# Mutating a nanobody against a Bacteroidota carrier domain

The starting design is a 123-residue nanobody modelled against a largely helical site on a carrier domain-containing protein from Bacteroidota.

Target sequence: MEQNEIIAQLRTTLYDVKPQISAAIGNADNFRDDWGLDSLELVEFVARIEQSFKILIPDKDLKELYSLNATAAYLHSKMIVV

Starting nanobody: QVQLQESGGGLVQAGGSLRLTCALSERTEDFFFLGWFRQPPGKEREFVASLFWLFGDTHYTDSVKGRFTISRDNAENTLYLQMNSLKTEDTAVYYCAALTSRRNLRLRSPYYWGQGTQVTVSS

Folding the sequences together gives this model.
């Protein structure tokens, strides 16, 4: 799955959680620092990602998911291509 | 086993202040959620304040916003509730609570609880 396709899916998922930022947020923007995403909103975003991509994300990895770009890179690294 | 112990409760006049302390047997950093709940006389236990590991952000029930502050001291494995401008309706048994994983936010029984400390606010 290409980086751009992952980011597009992440924007759709983010709309379900915080629609006011999903179209306006830049790919490198920080969810918390630039757009005010709180812990509960990130937890919901991650739960929806786990359902969509059929993966489990450990709590310790949540701080790696700080932007669309960082989240897409994380997901790319965790997907199995075999 | 995770253990939580509250202290600092007591009798105080309305308008006064108290600081509740919760000692944890594990590091405060090991919990996804740390929080305070209270049970007023004859009522169900209700949410008061929370502190999340993820961003360090805090949340408060509306009736305590601006008066209560949740905080932690990671070096002492301690959670605090600073209660200012106390009102008679703040009278309750106060419980600290902890949760090890975000996945348990949706489950009804996985919280670790202290035994509670009584706060009584007199007019």
């Amino acid at each position: 799955m290409e980086q751009n396709e992952i980011i597009a899916q992440l924007r759709t998922t983010l709309y379900d959680v915080k629609p006011q930022i999903s179209a306006a947020i830049g790919n490198a923007d920080n969810f918390r620092d630039d757009w005010g995403l709180d812990s509960l909103e990130l937890v919901e975003f991650v739960a929806r990602i786990e359902q969509s991509f059929k993966i489990l994300i450990p709590d310790k990895d949540l701080k790696e998911l700080y932007s669309l770009n960082a989240t897409a890179a994380y997901l790319h690294s965790k997907m199995i291509v075999v | 086993q995770v253990q939580l112990q509250e202290s600092g409760g007591g009798l105080v006049q309305a308008g006064g202040s108290l600081r509740l302390t919760c000692a944890l047997s594990e590091r405060t950093e090991d919990f996804f959620f740390l929080g305070w709940f209270r049970q007023p006389p004859g009522k169900e236990r209700e949410f008061v304040a929370s502190l999340f590991w993820l961003f360090g952000d805090t949340h408060y029930t509306d009736s305590v916003k601006g008066r209560f502050t949740i905080s932690r001291d990671n070096a002492e494995n301690t959670l605090y509730l600073q209660m200012n401008s106390l009102k008679t309706e703040d009278t309750a048994v106060y419980y600290c609570a902890a949760l090890t994983s975000r996945r348990n936010l949706r489950l009804r029984s996985p919280y670790y609880w202290g035994q509670g400390t009584q706060v009584t606010v007199s007019s």

Numbering runs sequentially along each chain, without an antibody numbering scheme. The nanobody's CDR2 loop wraps around the target's Ser39, while Phe32 in CDR1 rests on the target's Val43 and Leu62. Arginines in CDR3 pair with the target's Glu44, Glu50 and Asp59.

The structures here are predictions, and every binding outcome is computed from them rather than measured. Each variant mutates the nanobody and is compared with the incumbent, the best design so far.

## 1. What does F52L+R102F+R106G do?

Phe52 lies against the target's Ser39 and Leu40. Arg102 touches its Val43 and Leu62 and forms salt bridges with Glu50 and Asp59, while Arg106 pairs with Glu44.

Predicted binding is weaker. Leu52 keeps the same neighbors and Phe102 reaches the target's Val46, but the salt bridges of both arginines disappear. Lost charge pairing may contribute, though no mutation is isolated.

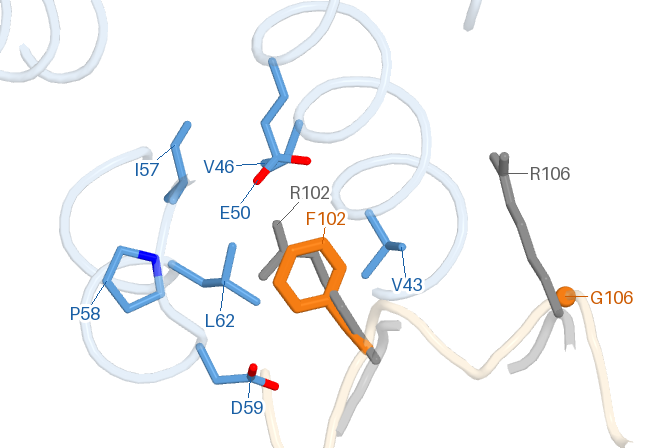
R102F and R106G near the target's Val43, Val46, Glu50 and Asp59, with old side chains gray, new ones orange and target residues blue. The close-ups each come from a single predicted structure, whose polar contacts are dashed; some don't hold up in repeat predictions, and the text doesn't count them.

## 2. How does W53L+F55Y+D57T fare?

Trp53 rests on the target's Asp59 and Lys63. Phe55 covers its Arg32, Asp38, Ser39 and Leu42, and Asp57 hydrogen-bonds to Ser39.

The calculation strongly disfavors this variant and finds no reliable pose. Shrinking the tryptophan, adding a hydroxyl and removing a carboxylate could each unsettle CDR2.

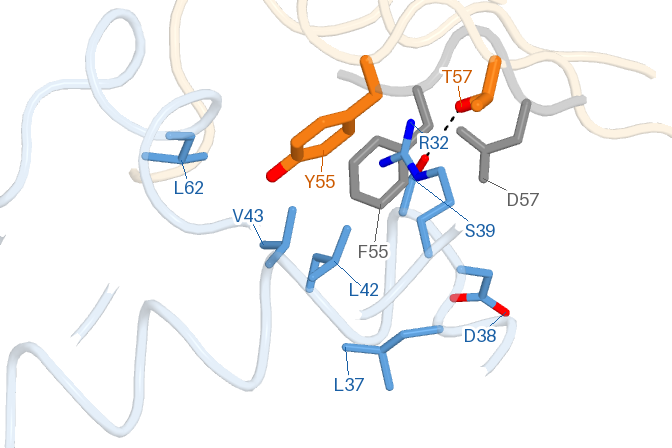
F55Y and D57T beside the target's Arg32, Asp38, Ser39 and Leu42.

## 3. What about F55M+D57E?

Phe55 lays its ring against the target and hydrogen-bonds through its backbone to Arg32 and Ser39. Asp57 also bonds to target Ser39.

These mutations are predicted to weaken binding greatly, and the nanobody's placement becomes uncertain. Both preserve broad chemistry, so the ring's shape or the acid's reach may matter.

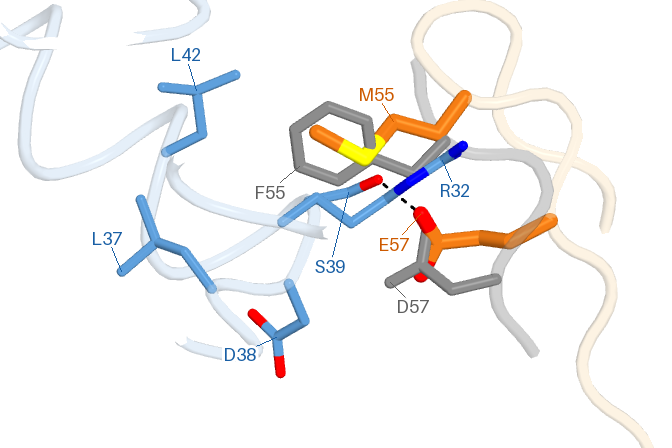
F55M and D57E with the target's Arg32, Asp38, Ser39 and Leu42.

## 4. What follows from F52M+L54I+S101R?

Phe52 and Leu54 both touch the target's Ser39, with Leu54 extending to Leu42 and Leu62. Ser101 hydrogen-bonds to target Asp59.

Affinity is expected to fall sharply, and no dependable complex emerges. Arginine could in principle pair with Asp59, but it may not fit a serine's space, and the reshaped CDR2 may also contribute.

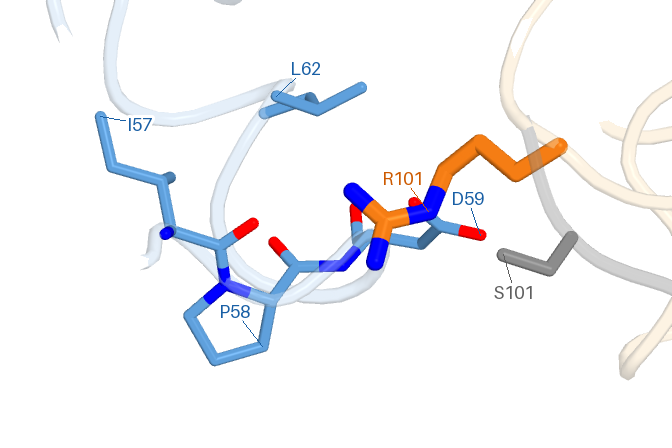
S101R, with the variant laid onto the earlier design's pose, near the target's Pro58, Asp59 and Leu62.

## 5. How does T100V+R102N+L105V compare?

Thr100 only grazes the target's Asp59, as Leu105 does its Leu40 and Val43. Arg102 supplies both salt bridges and nonpolar contact.

Predicted binding is much weaker, without a trustworthy pose. Asparagine lacks arginine's charge and length, a plausible cost, although either valine could alter the loop.

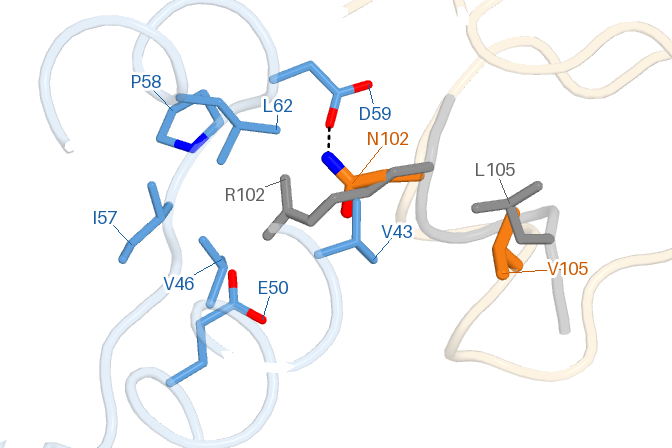
R102N and L105V near the target's Val43, Val46, Glu50 and Asp59.

## 6. And F55L+R102T+L105V?

Phe55 contacts the target around Ser39, Arg102 spans its Val43, Asp59 and Leu62, and Leu105 brushes its Leu40 and Val43.

The combination is expected to hurt, and its docking is unresolved. Every replacement is smaller, which probably leaves less target surface covered.

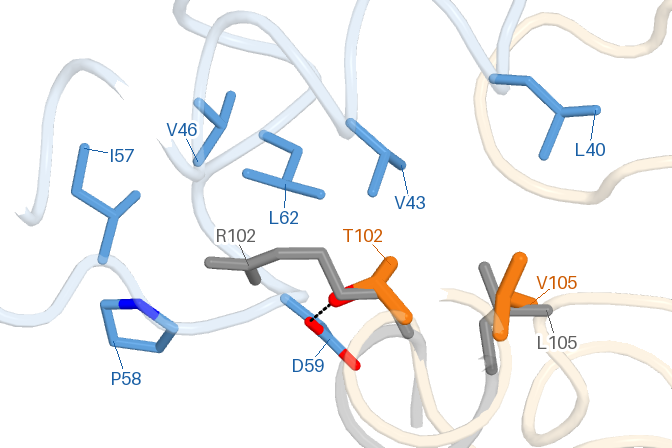
R102T and L105V beside the target's Leu40, Val43, Asp59 and Leu62.

## 7. What comes of F52T+F55R+D57R?

Phe52, Phe55 and Asp57 surround the target's Ser39, with Asp57 near the like-charged Asp38.

This variant is heavily disfavored by the calculation, which cannot place it with confidence. Any relief of charge repulsion is perhaps outweighed by losing the aromatic rings and putting a positive charge near target Arg32.

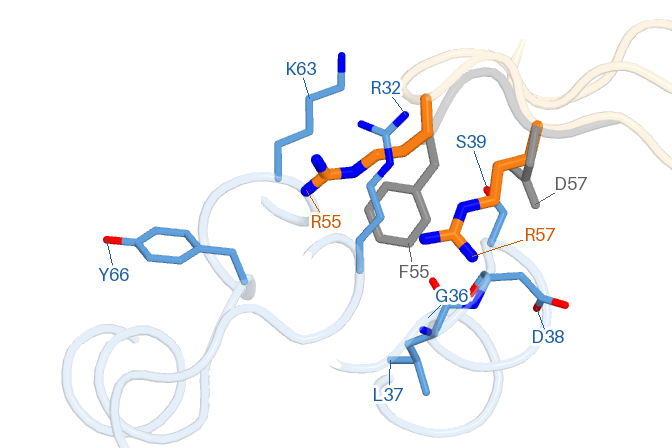
F55R and D57R, with the variant laid onto the earlier design's pose, near the target's Arg32, Asp38 and Ser39.

## 8. What does R102F do alone?

Besides its salt bridges and nonpolar contacts, Arg102 hydrogen-bonds to the backbone of target Ile57.

Predicted binding is about the same, so the starting design remains the incumbent. Phe102 gives up that bond and the salt bridges, but adds contact with target Val46 and keeps its backbone bond to Asp59. Nonpolar packing apparently offsets the lost polar interactions. This suggests that the first variant's decline involves F52L, R106G or both.

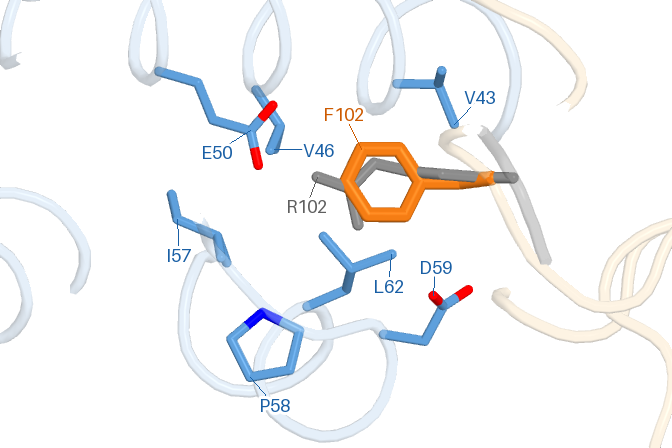
R102F among the target's Val43, Val46, Glu50, Asp59 and Leu62.

## 9. What happens with F33L+R102F+R103H?

Phe33 has no steady target contact. Arg102 and Arg103 both pair with the target's Glu50 and bond to its Ile57 backbone.

Predicted binding is stronger, and this variant becomes the incumbent. Phe102 again covers the target's valines. His103 hydrogen-bonds to Glu50 and the Ile57 backbone while adding contact with Leu56. That blend of polar and ring contacts may help, but Leu33, still off the interface, could contribute indirectly.

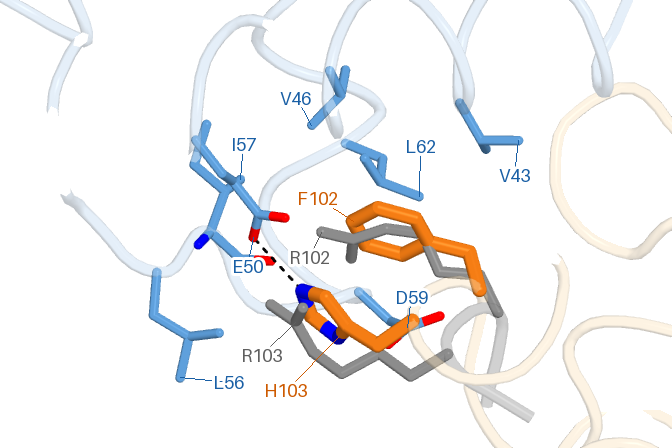
R102F and R103H with the target's Val46, Glu50, Leu56 and Ile57.

## 10. Where does F32N+F102R lead?

The incumbent's Phe32 and Phe102 both lean on the target's Val43.

The pair is expected to reduce affinity greatly, and no convincing pose is found. Arginine at 102 is tolerated in the starting design, so suspicion falls on the small, polar Asn32, although the surrounding residues now differ.

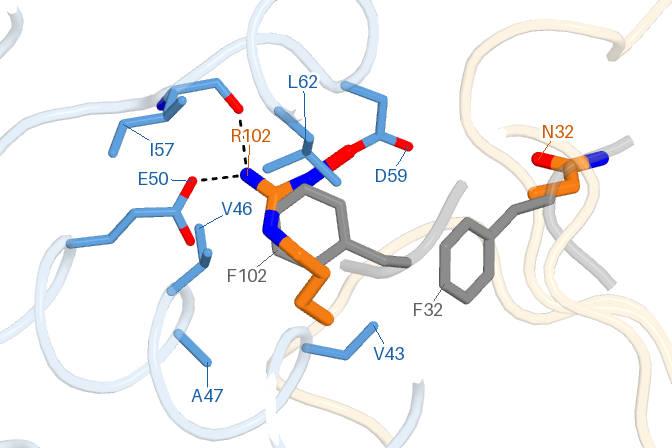
F102R and F32N near the target's Val43, Val46, Glu50 and Leu62.

## 11. What is the effect of F32W?

Phe32 sits against the target's Val43, and tryptophan offers a larger aromatic surface.

The mutation is predicted to weaken binding markedly. Trp32 still touches Val43 but gains no partners, while the nanobody's Arg106 loses its salt bridge to target Glu44. The larger ring may fit poorly, though the contacts hardly explain so large a drop.

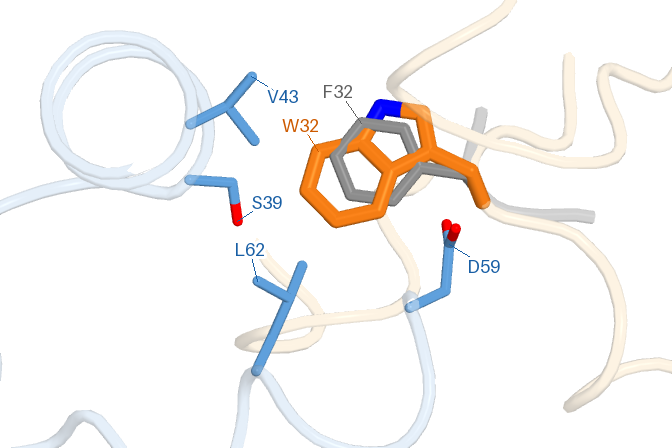
F32W beside the target's Ser39, Val43, Asp59 and Leu62.

## 12. How does T100R play out?

Thr100 sits in CDR3, making only glancing contact with the target's Asp59.

T100R is expected to help and is carried into the new incumbent. Arg100 also only skims Asp59. Longer-range attraction to this acidic target is possible, but no new contact accounts for the gain.

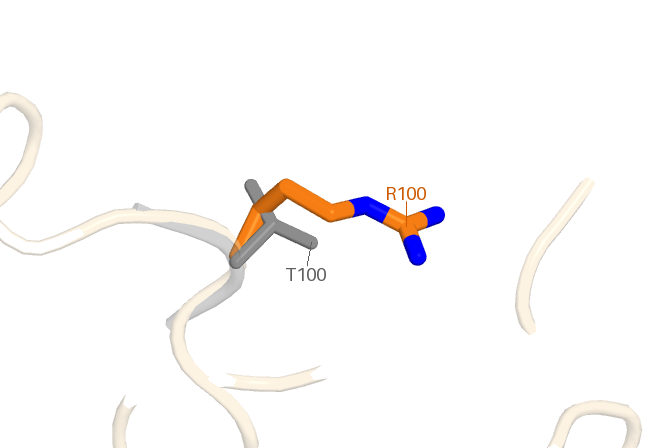
T100R, with no target residue close enough to be drawn.

## 13. What about S109D+P110L?

Ser109 and Pro110 lie late in CDR3, and neither steadily touches the target.

The calculation favors the pair, and both mutations join the incumbent. The new residues also stay off the interface, so contacts offer no explanation. Replacing proline might let the loop settle differently, but the two effects cannot be separated.

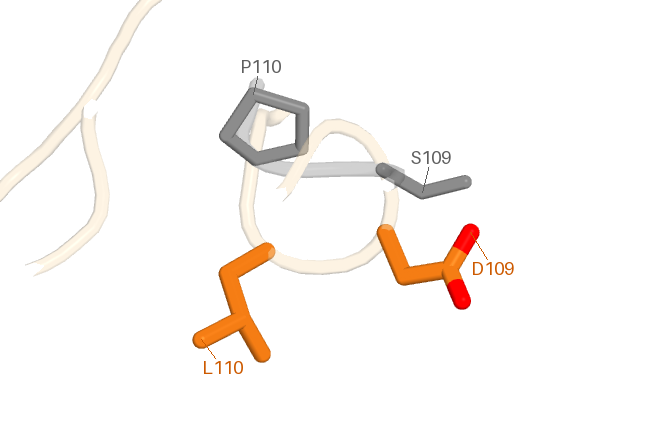
S109D and P110L, with no target residue near enough to be shown.

## 14. How does F32Y+F55L+S101G perform?

In this incumbent, Phe32 touches the target's Val43 and Leu62, Phe55 bonds through its backbone to Arg32 and Ser39, and Ser101 bonds to Asp59.

Predicted binding is far weaker. Tyr32 keeps its neighbors, but Leu55 and Gly101 lose those hydrogen bonds, and the nanobody's Trp53 leaves target Asp59 and Lys63. CDR2 seems to loosen, though no single mutation can be blamed.

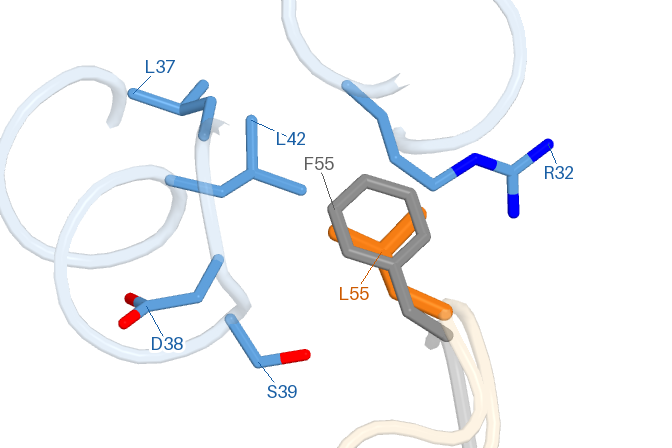
F55L near the target's Arg32, Asp38, Ser39 and Leu42.

## 15. What does F32W+L54I bring?

Phe32 and Leu54 share the target's Leu62, and Leu54 also touches Ser39, Leu42 and Lys63.

These mutations are expected to hurt considerably. Ile54 retains its partners, but Trp32 loses target Leu62, and the Phe55 backbone no longer bonds to target Ser39. F32W is disfavored alone, so it may account for much of the decline.

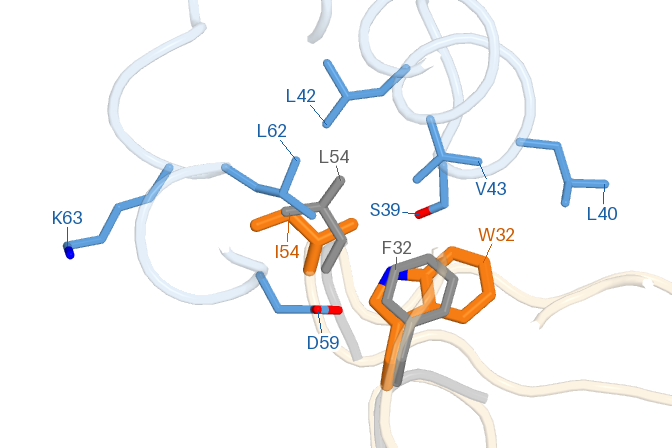
L54I and F32W with the target's Ser39, Leu42, Val43 and Leu62.

## 16. What happens with F32Q?

Phe32 covers the target's Val43 and Leu62, and glutamine substitutes a flexible, polar side chain.

A large loss of affinity is predicted. Gln32 leaves both nonpolar residues for target Asp59, and Phe102 loses its backbone bond there. Arg106 regains its salt bridge to target Glu44, which apparently cannot replace a well-fitted ring.

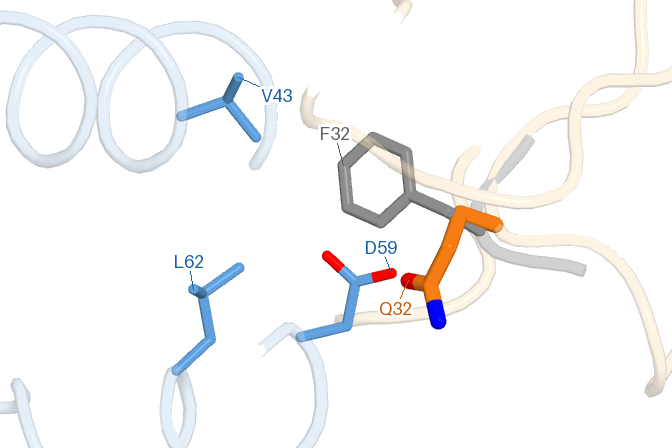
F32Q beside the target's Val43, Asp59 and Leu62.

## What does this target want from a binder?

The best design is variant 13, carrying F33L+T100R+R102F+R103H+S109D+P110L. Its predicted binding is much stronger than the starting design's, and its interface is modelled with confidence.

Final nanobody: QVQLQESGGGLVQAGGSLRLTCALSERTEDFFLLGWFRQPPGKEREFVASLFWLFGDTHYTDSVKGRFTISRDNAENTLYLQMNSLKTEDTAVYYCAALRSFHNLRLRDLYYWGQGTQVTVSS

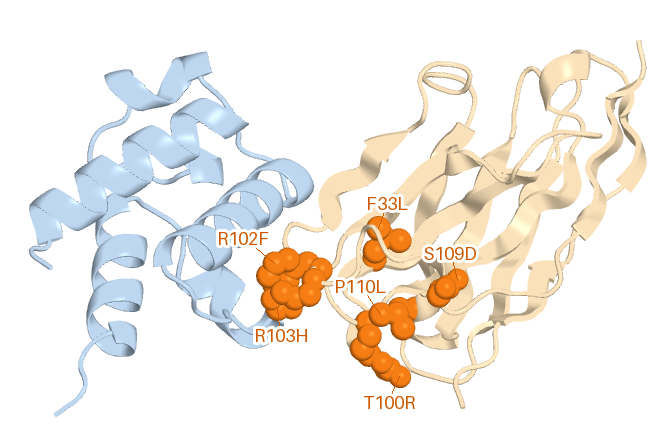
The whole final complex, with the target pale blue, the nanobody pale orange and side chains that differ from the start as orange spheres.

The predictions favor nonpolar cover over the target's Val43, Val46 and Leu62. At nanobody position 32, that means phenylalanine, since both a larger ring and a polar amide are disfavored as single mutations. Position 102 accepts phenylalanine or arginine, whereas short polar residues there appear only in variants predicted to bind more weakly.

Around the target's Ser39 and Leu42, the predictions favor keeping the nanobody's Phe52, Trp53, Leu54, Phe55 and Asp57. Every variant altering them is disfavored, though each carries several mutations. In CDR3, the modelled interface uses a small hydrogen-bonding Ser101 against target Asp59, and His103 against Glu50, Leu56 and Ile57. Arg100 and the Asp109 and Leu110 pair are favored for reasons the contacts do not reveal.

The calculations argue against resizing the ring at 32, remodelling CDR2 or trading fitted nonpolar contact for polar groups.